# Fitting a nanobody to a helical face of OHCU decarboxylase

How does a binder grip a surface where charged and oily side chains lie side by side? Burying a charge costs it its water, while nonpolar groups gain from being covered. A mostly helical site on Nocardiopsis OHCU decarboxylase poses this problem to a 120-residue nanobody.

Target sequence: MDLGPEGDGRTARQRDRERKYQEHVARVQRRDRLDGCVANVRRIYQALRHRAERGSVEWQEFDRLWRYHGEVEKTVSQLSTAEQDQILEDYPRLAAQLRAQHSM

Starting nanobody: QVQLVESGGGMVQPGGSLRLSCAASGFTLGDSGMSWVRRAPGKGPEWVSDIYRRNGKKWYADSVKGRFTISRDNAKNTLYLQMNSLKPEDTALYYCARPRLGGLNYPDHWGQGTQVTVSS

Backbone model:
Amino acid sequence: MDLGPEGDGRTARQRDRERKYQEHVARVQRRDRLDGCVANVRRIYQALRHRAERGSVEWQEFDRLWRYHGEVEKTVSQLSTAEQDQILEDYPRLAAQLRAQHSM
Amino acid sequence: QVQLVESGGGMVQPGGSLRLSCAASGFTLGDSGMSWVRRAPGKGPEWVSDIYRRNGKKWYADSVKGRFTISRDNAKNTLYLQMNSLKPEDTALYYCARPRLGGLNYPDHWGQGTQVTVSS
């Protein structure tokens, strides 16, 4: 008396590979969103720095913020999930706020 | 409760040195980016130096570069600003600040400030 194949026709090994692939895709998509939202804020500060008069306090402040967000961009993958969630919430709001404040 | 307490200010002559301290409580200082910010009389805030979280890289305003050094002592949960070759234009109320993650013009916490006065 023969036993038929398991369940839905997938092995436990096949289900495990499929789950790991979907987890990989999710990680890549999340990383792309994180990098994108930080890079967007960096581009805004770069543009504001370019528009400001060289040597002014305003120029120096935009340069500082451009560099600050550059360091965030370099290290975003090393942040906790909670910290990354904060970036995903805050950076799009900051970008919108900056564009409104500076007519961009 | 997050608290930042600055100390070490005073009166010095031009060319003198001071070391400012910022005692942090309610969070682990080494896990956070930190800033020194100053307000001269009649002026708005000016960021003097940053130390970035994670990599510990440092930033200095052009006006203080080469003269000021930011550092931290994680065992004491304390931030420092070593100020050498002080000039009258360095006269200001100096604050330490914890920047908000997410790129702030407004830190989420400030100390009370410590006065530095440079006069001949």

All structures and binding outcomes here come from computed models of the complex, not from measurement. Numbering is sequential along each chain, and CDR1, CDR2 and CDR3 are the nanobody's binding loops. Residues belong to the nanobody unless marked as the target's. Each candidate is made from, and compared with, the working design, meaning the best so far.

## 1. D50→P + L101→Y

D50 in CDR2 forms a salt bridge with target R64, and L101 in CDR3 rests against target E83 and I87. If we introduce D50→P + L101→Y, does binding go down?

Result: Yes, predicted binding drops, and no reliable pose emerges. Proline cannot keep the salt bridge, and tyrosine may crowd the leucine's place.

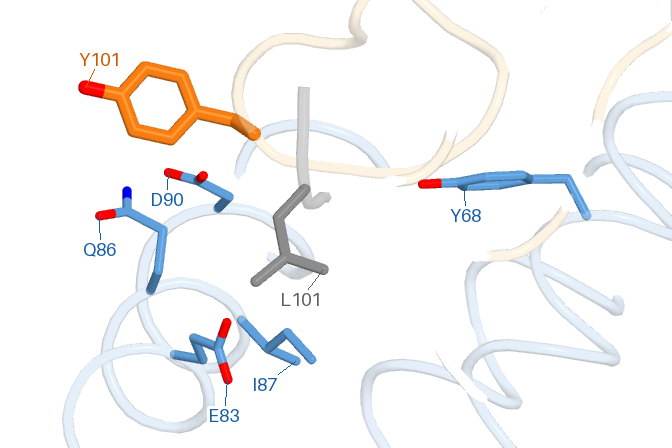
L101→Y (old side chain gray, new orange) with target E83, Q86 and I87 (blue). The close-ups each come from a single predicted structure, whose polar contacts are dashed; the text goes by what most predictions agree on, which may be fewer bonds.

## 2. P99→Y + L104→P

In CDR3, P99 grazes target Y68, while L104 has no lasting contact. May I ask whether P99→Y + L104→P loosens the hold?

Result: No, the predicted hold becomes firmer, and both mutations are kept. Y99 meets target Y68, P104 covers target R64, L65 and Y68, and N105 now reaches target L65. Added packing and a stiffer loop may both contribute.

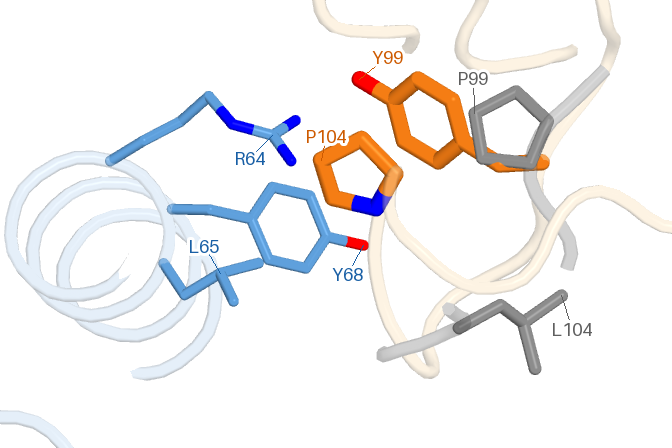
P99→Y + L104→P with target R64, L65 and Y68.

## 3. Y52→I + W59→D

In the starting model, CDR2's Y52 lies against target Y68 and E71, and W59 against target R64. Does Y52→I + W59→D leave binding unchanged?

Result: No, predicted binding falls sharply, with no dependable pose. Removing two aromatic side chains probably strips away broad packing surfaces.

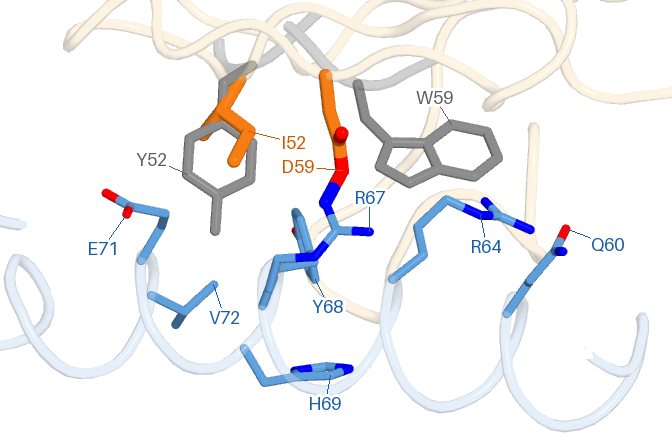
Y52→I + W59→D with target R64, R67, Y68 and E71.

## 4. R54→S + L101→T

CDR2's R54 pairs with target E83 and touches target Q78 and L79. L101 contacts target E83 and I87, its backbone hydrogen-bonding to target Y68 and Y91. Is binding diminished by R54→S + L101→T?

Result: Yes, greatly diminished in the prediction, and the nanobody's placement is uncertain. Losing a charge pair, nonpolar surface or both could be responsible.

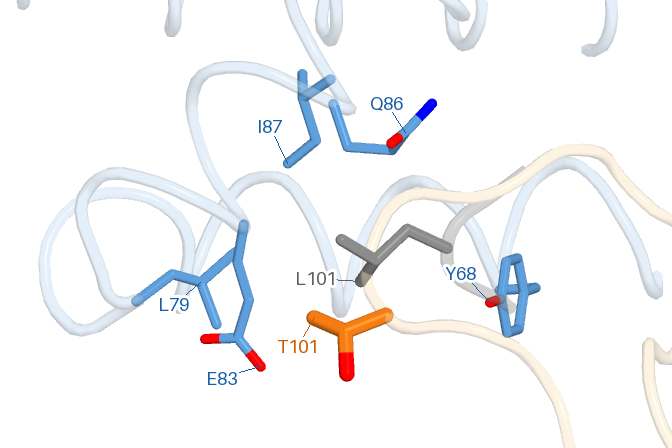
L101→T with target L79, E83 and I87.

## 5. G103→D + N105→P

In CDR3, G103 brushes target Y68 and N105 leans on target L65. Tell me, does G103→D + N105→P leave the nanobody gripping the target better or worse than the working design does?

Result: Worse, as modelled. D103 finds no steady partner, P105 still meets target L65, and R54 and L101 lose some contacts. An unpaired charge or a constrained backbone may shift the loop.

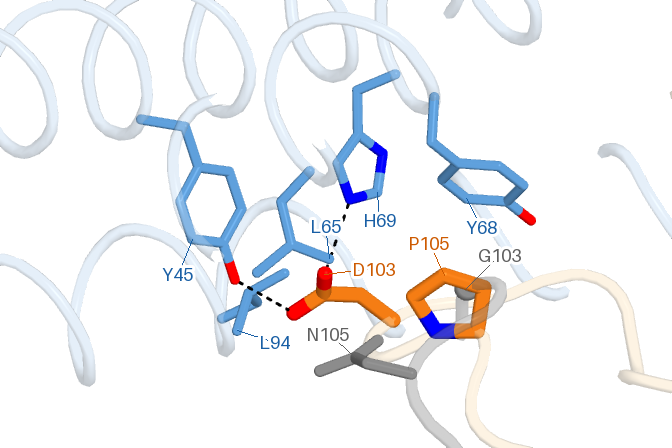
G103→D + N105→P with target L65, Y68 and L94.

## 6. D50→Y + G102→Y

D50 pairs with target R64, while CDR3's G102 skims target Y68, H69, Y91 and L94. Would you call the D50→Y + G102→Y candidate stronger or weaker?

Result: Much weaker by prediction, without a convincing pose. The acid is gone, and a ring may not fit where glycine sits.

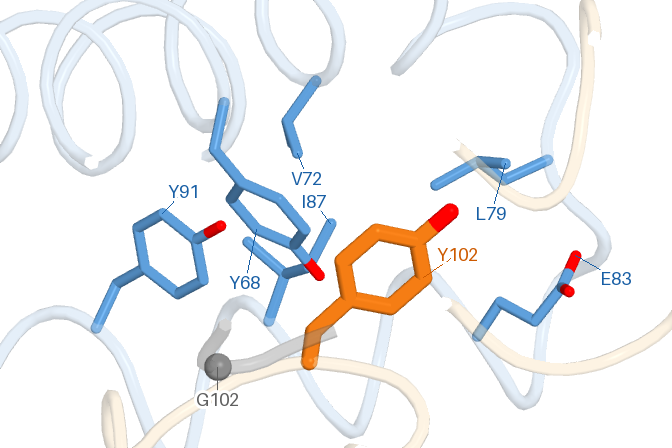
G102→Y with target Y68, I87 and Y91.

## 7. G103→T

G103 has only its glancing contact with target Y68. If we introduce G103→T alone, does binding go down?

Result: No, predicted binding goes up, and T103 joins the working design. It only grazes target L94. Y52 gains contact with target T75 while R54 and L101 lose others, so the contacts do not clearly explain the gain.

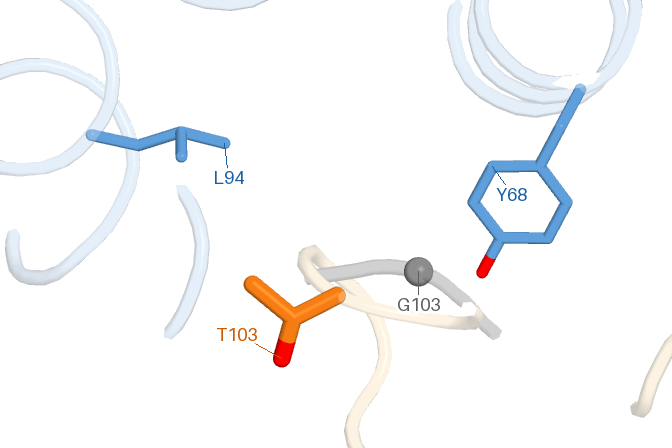
G103→T with target Y68 and L94.

## 8. D31→F + P104→L

D31 in CDR1 just reaches target E83, and P104 sits against target L65 and Y68. Might D31→F + P104→L reduce the hold?

Result: Yes, the computed hold is greatly reduced, and no trustworthy pose appears. Restoring leucine may undo a useful loop shape, though an exposed phenylalanine could also hurt.

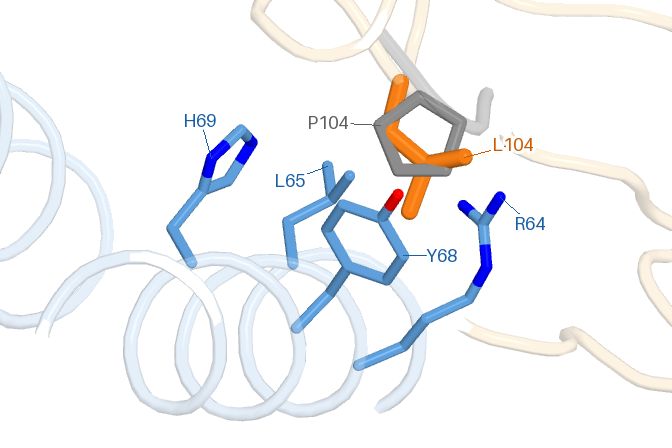
P104→L with target R64, L65 and Y68.

## 9. P104→A + N105→D

Both P104 and N105 touch target L65, and P104 also meets target Y68. Does P104→A + N105→D leave binding unchanged?

Result: No, predicted binding goes down. A104 keeps only target Y68, while D105 hydrogen-bonds to target Y45 and touches target L65 and L94. Losing the proline ring, or placing a charge among leucines, may outweigh the new bond.

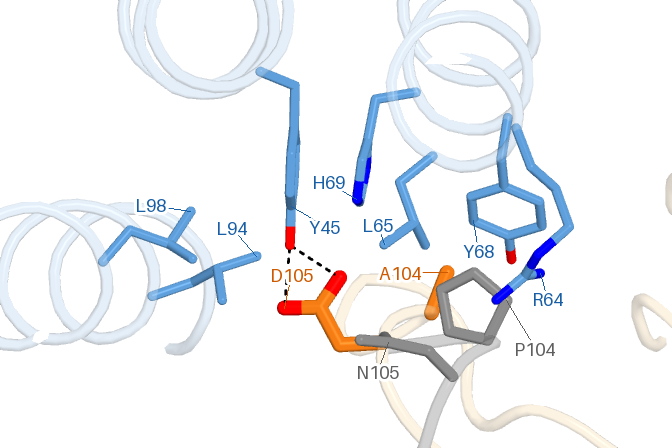
P104→A + N105→D with target Y45, L65, Y68 and L94.

## 10. R100→K

CDR3's R100 forms a salt bridge with target D90. Is binding diminished in the R100→K candidate?

Result: No, it is predicted to be about the same, and the working design keeps R100. K100 loses the bridge and merely brushes target Y68, suggesting that this charge pair adds little.

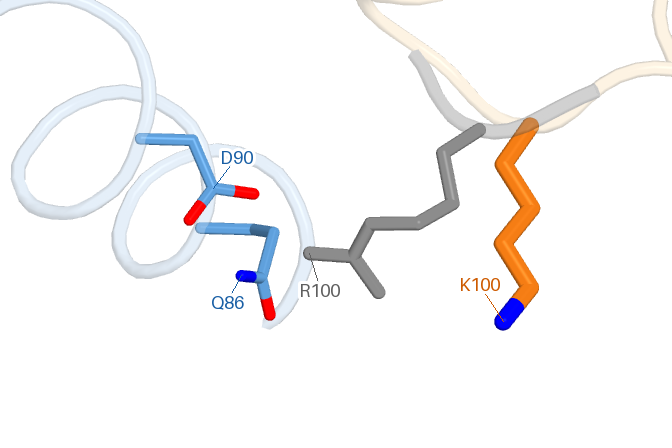
R100→K with target Q86 and D90.

## 11. Y52→W + P104→F

Y52 nestles among target Y68, E71, V72 and T75, hydrogen-bonding to the last. P104 covers target L65 and Y68. With Y52→W + P104→F, would you say the nanobody holds the target better or worse?

Result: Far worse in the model, which settles on no clear pose. Larger rings probably overfill one or both positions.

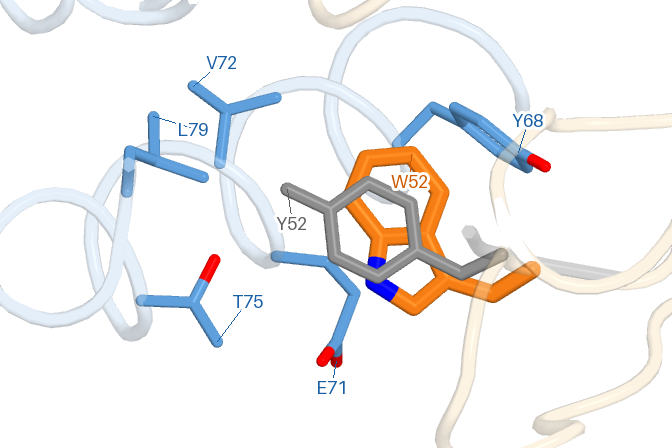
Y52→W with target Y68, E71, V72 and T75.

## 12. R54→K + L101→N

R54 pairs with target E83. L101 lies against target E83 and I87, its backbone bonding to target Y68. Would R54→K + L101→N give a stronger or weaker binder?

Result: A much weaker one is predicted, with no reliable placement. Polar asparagine may suit target I87 poorly, although lysine's shorter reach could matter too.

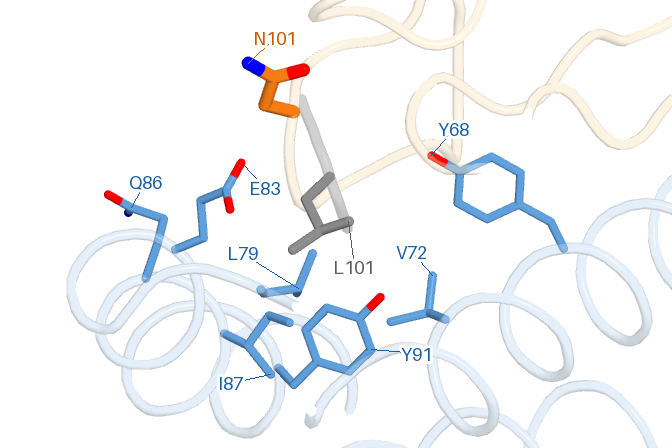
L101→N with target L79, E83 and I87.

## 13. Y52→L + N105→E

Y52 spans target Y68, E71, V72 and T75, and N105 touches target L65. If we introduce Y52→L + N105→E, does binding go down?

Result: Yes, predicted binding drops steeply. L52 retains only target Y68, and N55 loses its hydrogen bond to target E71. E105 bonds to target Y45 and H69, but this apparently cannot offset the lost packing or the cost of burying a charge.

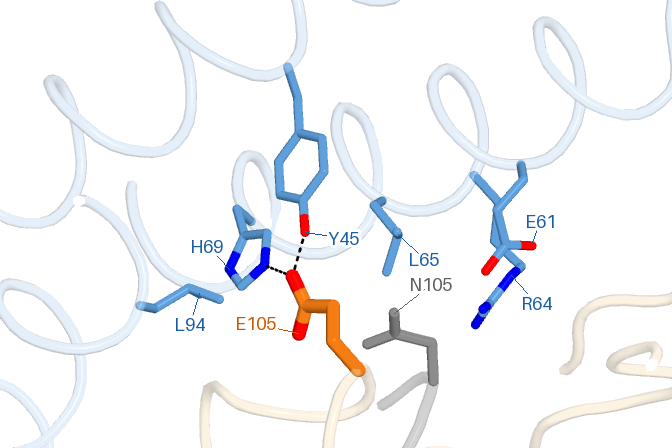
N105→E with target Y45, L65, H69 and L94.

## 14. D50→Y + K57→N

D50 pairs with target R64. CDR2's K57 lies against target E71, near the like charge of target K74. May I ask whether D50→Y + K57→N weakens the hold?

Result: Yes, the modelled hold is far weaker and the pose uncertain. Any relief from repulsion seems outweighed by removing charges that complement target R64 and E71.

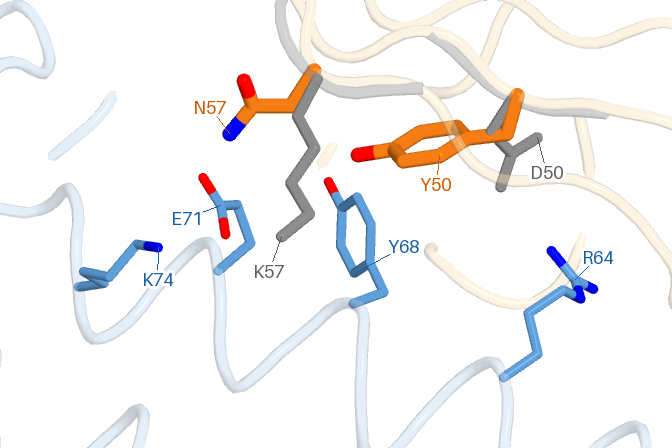
D50→Y + K57→N with target R64, E71 and K74.

## 15. G33→F + R100→K

G33 in CDR1 makes no persistent contact, and R100 pairs with target D90. Does G33→F + R100→K leave binding unchanged?

Result: No, predicted binding goes up, and both mutations are carried forward. F33 packs against target Y68 as Y99 loses that contact, and K100 only grazes it. W59 gains target R67, and P104's backbone bonds to target R64. Since R100→K alone changes little, the new ring probably supplies the gain.

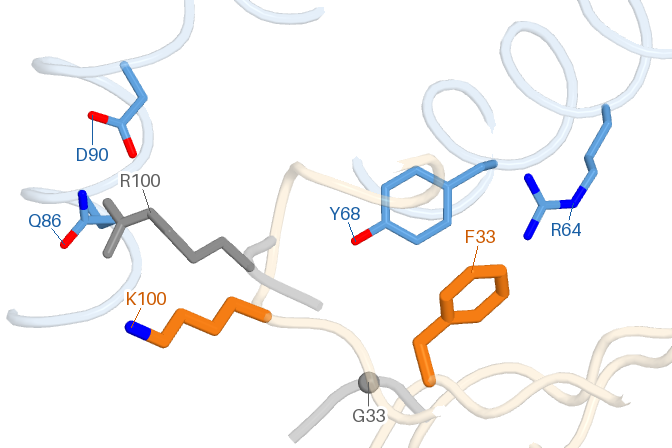
G33→F + R100→K with target R64, Y68 and D90.

## 16. R54→K + P104→V

R54 now scarcely reaches target E83, while P104 bonds to target R64 and covers target L65 and Y68. Is binding diminished by R54→K + P104→V?

Result: Yes, severely, according to the prediction. K54 brushes target Q78. V104 keeps the packing but lacks the backbone hydrogen bond, hinting that proline contributes shape as well as surface.

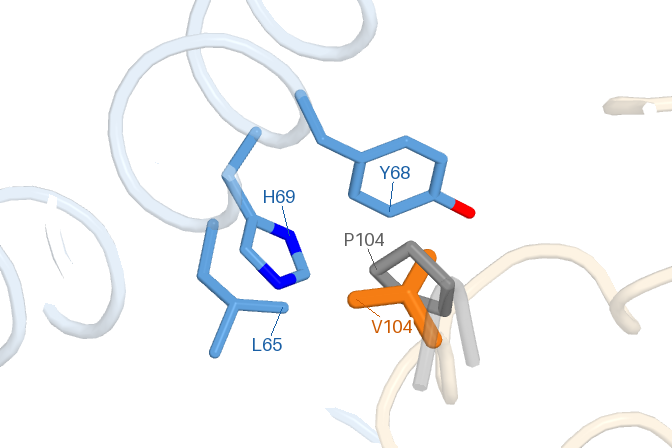
P104→V with target L65, Y68 and H69.

## 17. F33→Y + S35→G

In CDR1, F33 rests on target Y68 and S35 hydrogen-bonds to target R64. Does the F33→Y + S35→G candidate bind better or worse than the working design?

Result: Far worse, as computed. Y33 keeps the packing and bonds to target R64, but G35 loses contact and D50 no longer packs against that arginine. The new hydroxyl may be a poor substitute for serine's.

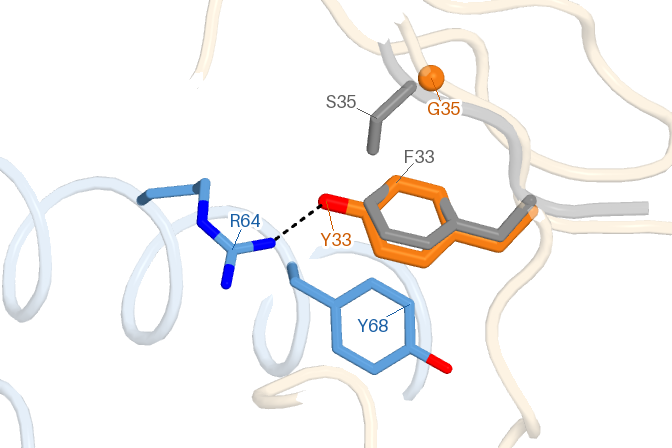
F33→Y + S35→G with target R64 and Y68.

## 18. F33→Y + G102→N

Target Y68 meets both F33's ring and G102's backbone. Would you expect F33→Y + G102→N to be stronger or weaker?

Result: Much weaker in the model. Y33 again bonds to target R64 and N102 bonds to target D90, but the salt bridges from D50 to target R64 and K57 to target E71 vanish. Either mutation could be displacing these pairs.

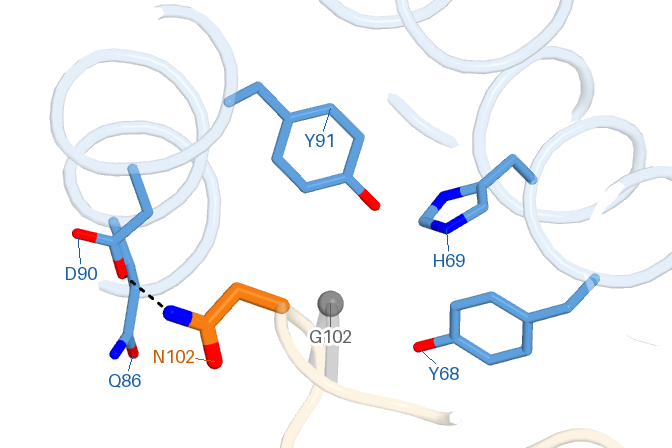
G102→N with target Y68, D90 and Y91.

## 19. Y99→F + N105→S

Y99 now lightly touches target R64, and N105 leans on target L65. If we introduce Y99→F + N105→S, does binding go down?

Result: Yes, predicted binding drops sharply. F99 still grazes target R64, while S105 only skims target E61 and L65. Reduced packing may contribute, but such small contact changes do not explain so large a loss.

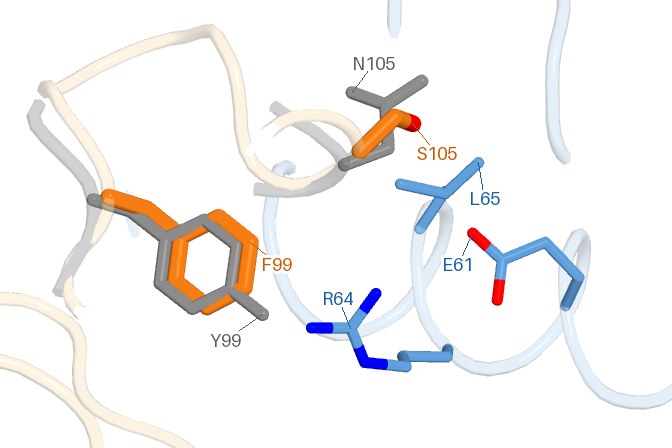
Y99→F + N105→S with target E61, R64 and L65.

## The resulting design

The best overall is candidate 15, carrying G33→F + P99→Y + R100→K + G103→T + L104→P. It is predicted to bind far better than the starting nanobody, and its interface is modelled with confidence.

Final sequence: QVQLVESGGGMVQPGGSLRLSCAASGFTLGDSFMSWVRRAPGKGPEWVSDIYRRNGKKWYADSVKGRFTISRDNAKNTLYLQMNSLKPEDTALYYCARYKLGTPNYPDHWGQGTQVTVSS

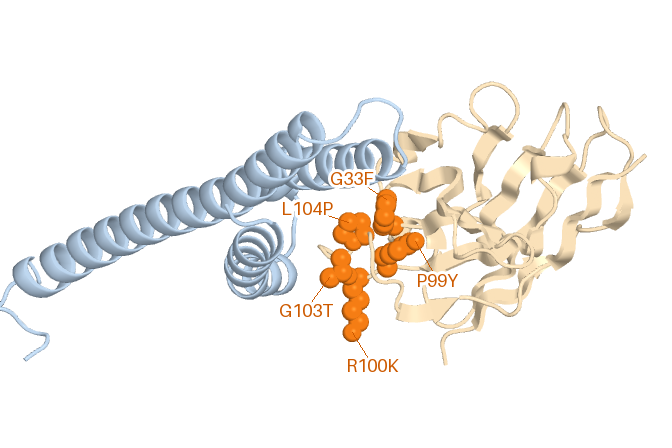
The final complex, with the target pale blue, the nanobody pale orange and side chains that differ from the start as orange spheres.

## What this target wants

The predictions favor rings around target Y68: phenylalanine at 33, tyrosine at 52, tryptophan at 59 and proline at 104, which also covers target L65. In CDR3 they also favor nonpolar L101 against target L79 and I87, glycine at 102, threonine at 103 and neutral asparagine at 105.

Around this packing, the favored design gives target charges partners. Acidic D50 and the hydroxyl of S35 meet target R64, N55 and K57 meet target E71, and R53 meets target E83. The salt bridge to target D90 appears dispensable.

The predictions disfavor candidates that remove the acid at 50, resize Y52, replace R54 or P104, make 101 polar, enlarge G102, add a hydroxyl to F33 or put acids at 103 or 105. Those mutations all come in pairs, so their individual costs remain uncertain. Overall, the models favor preserving close packing and the central charge pairs over trading them for new hydrogen bonds.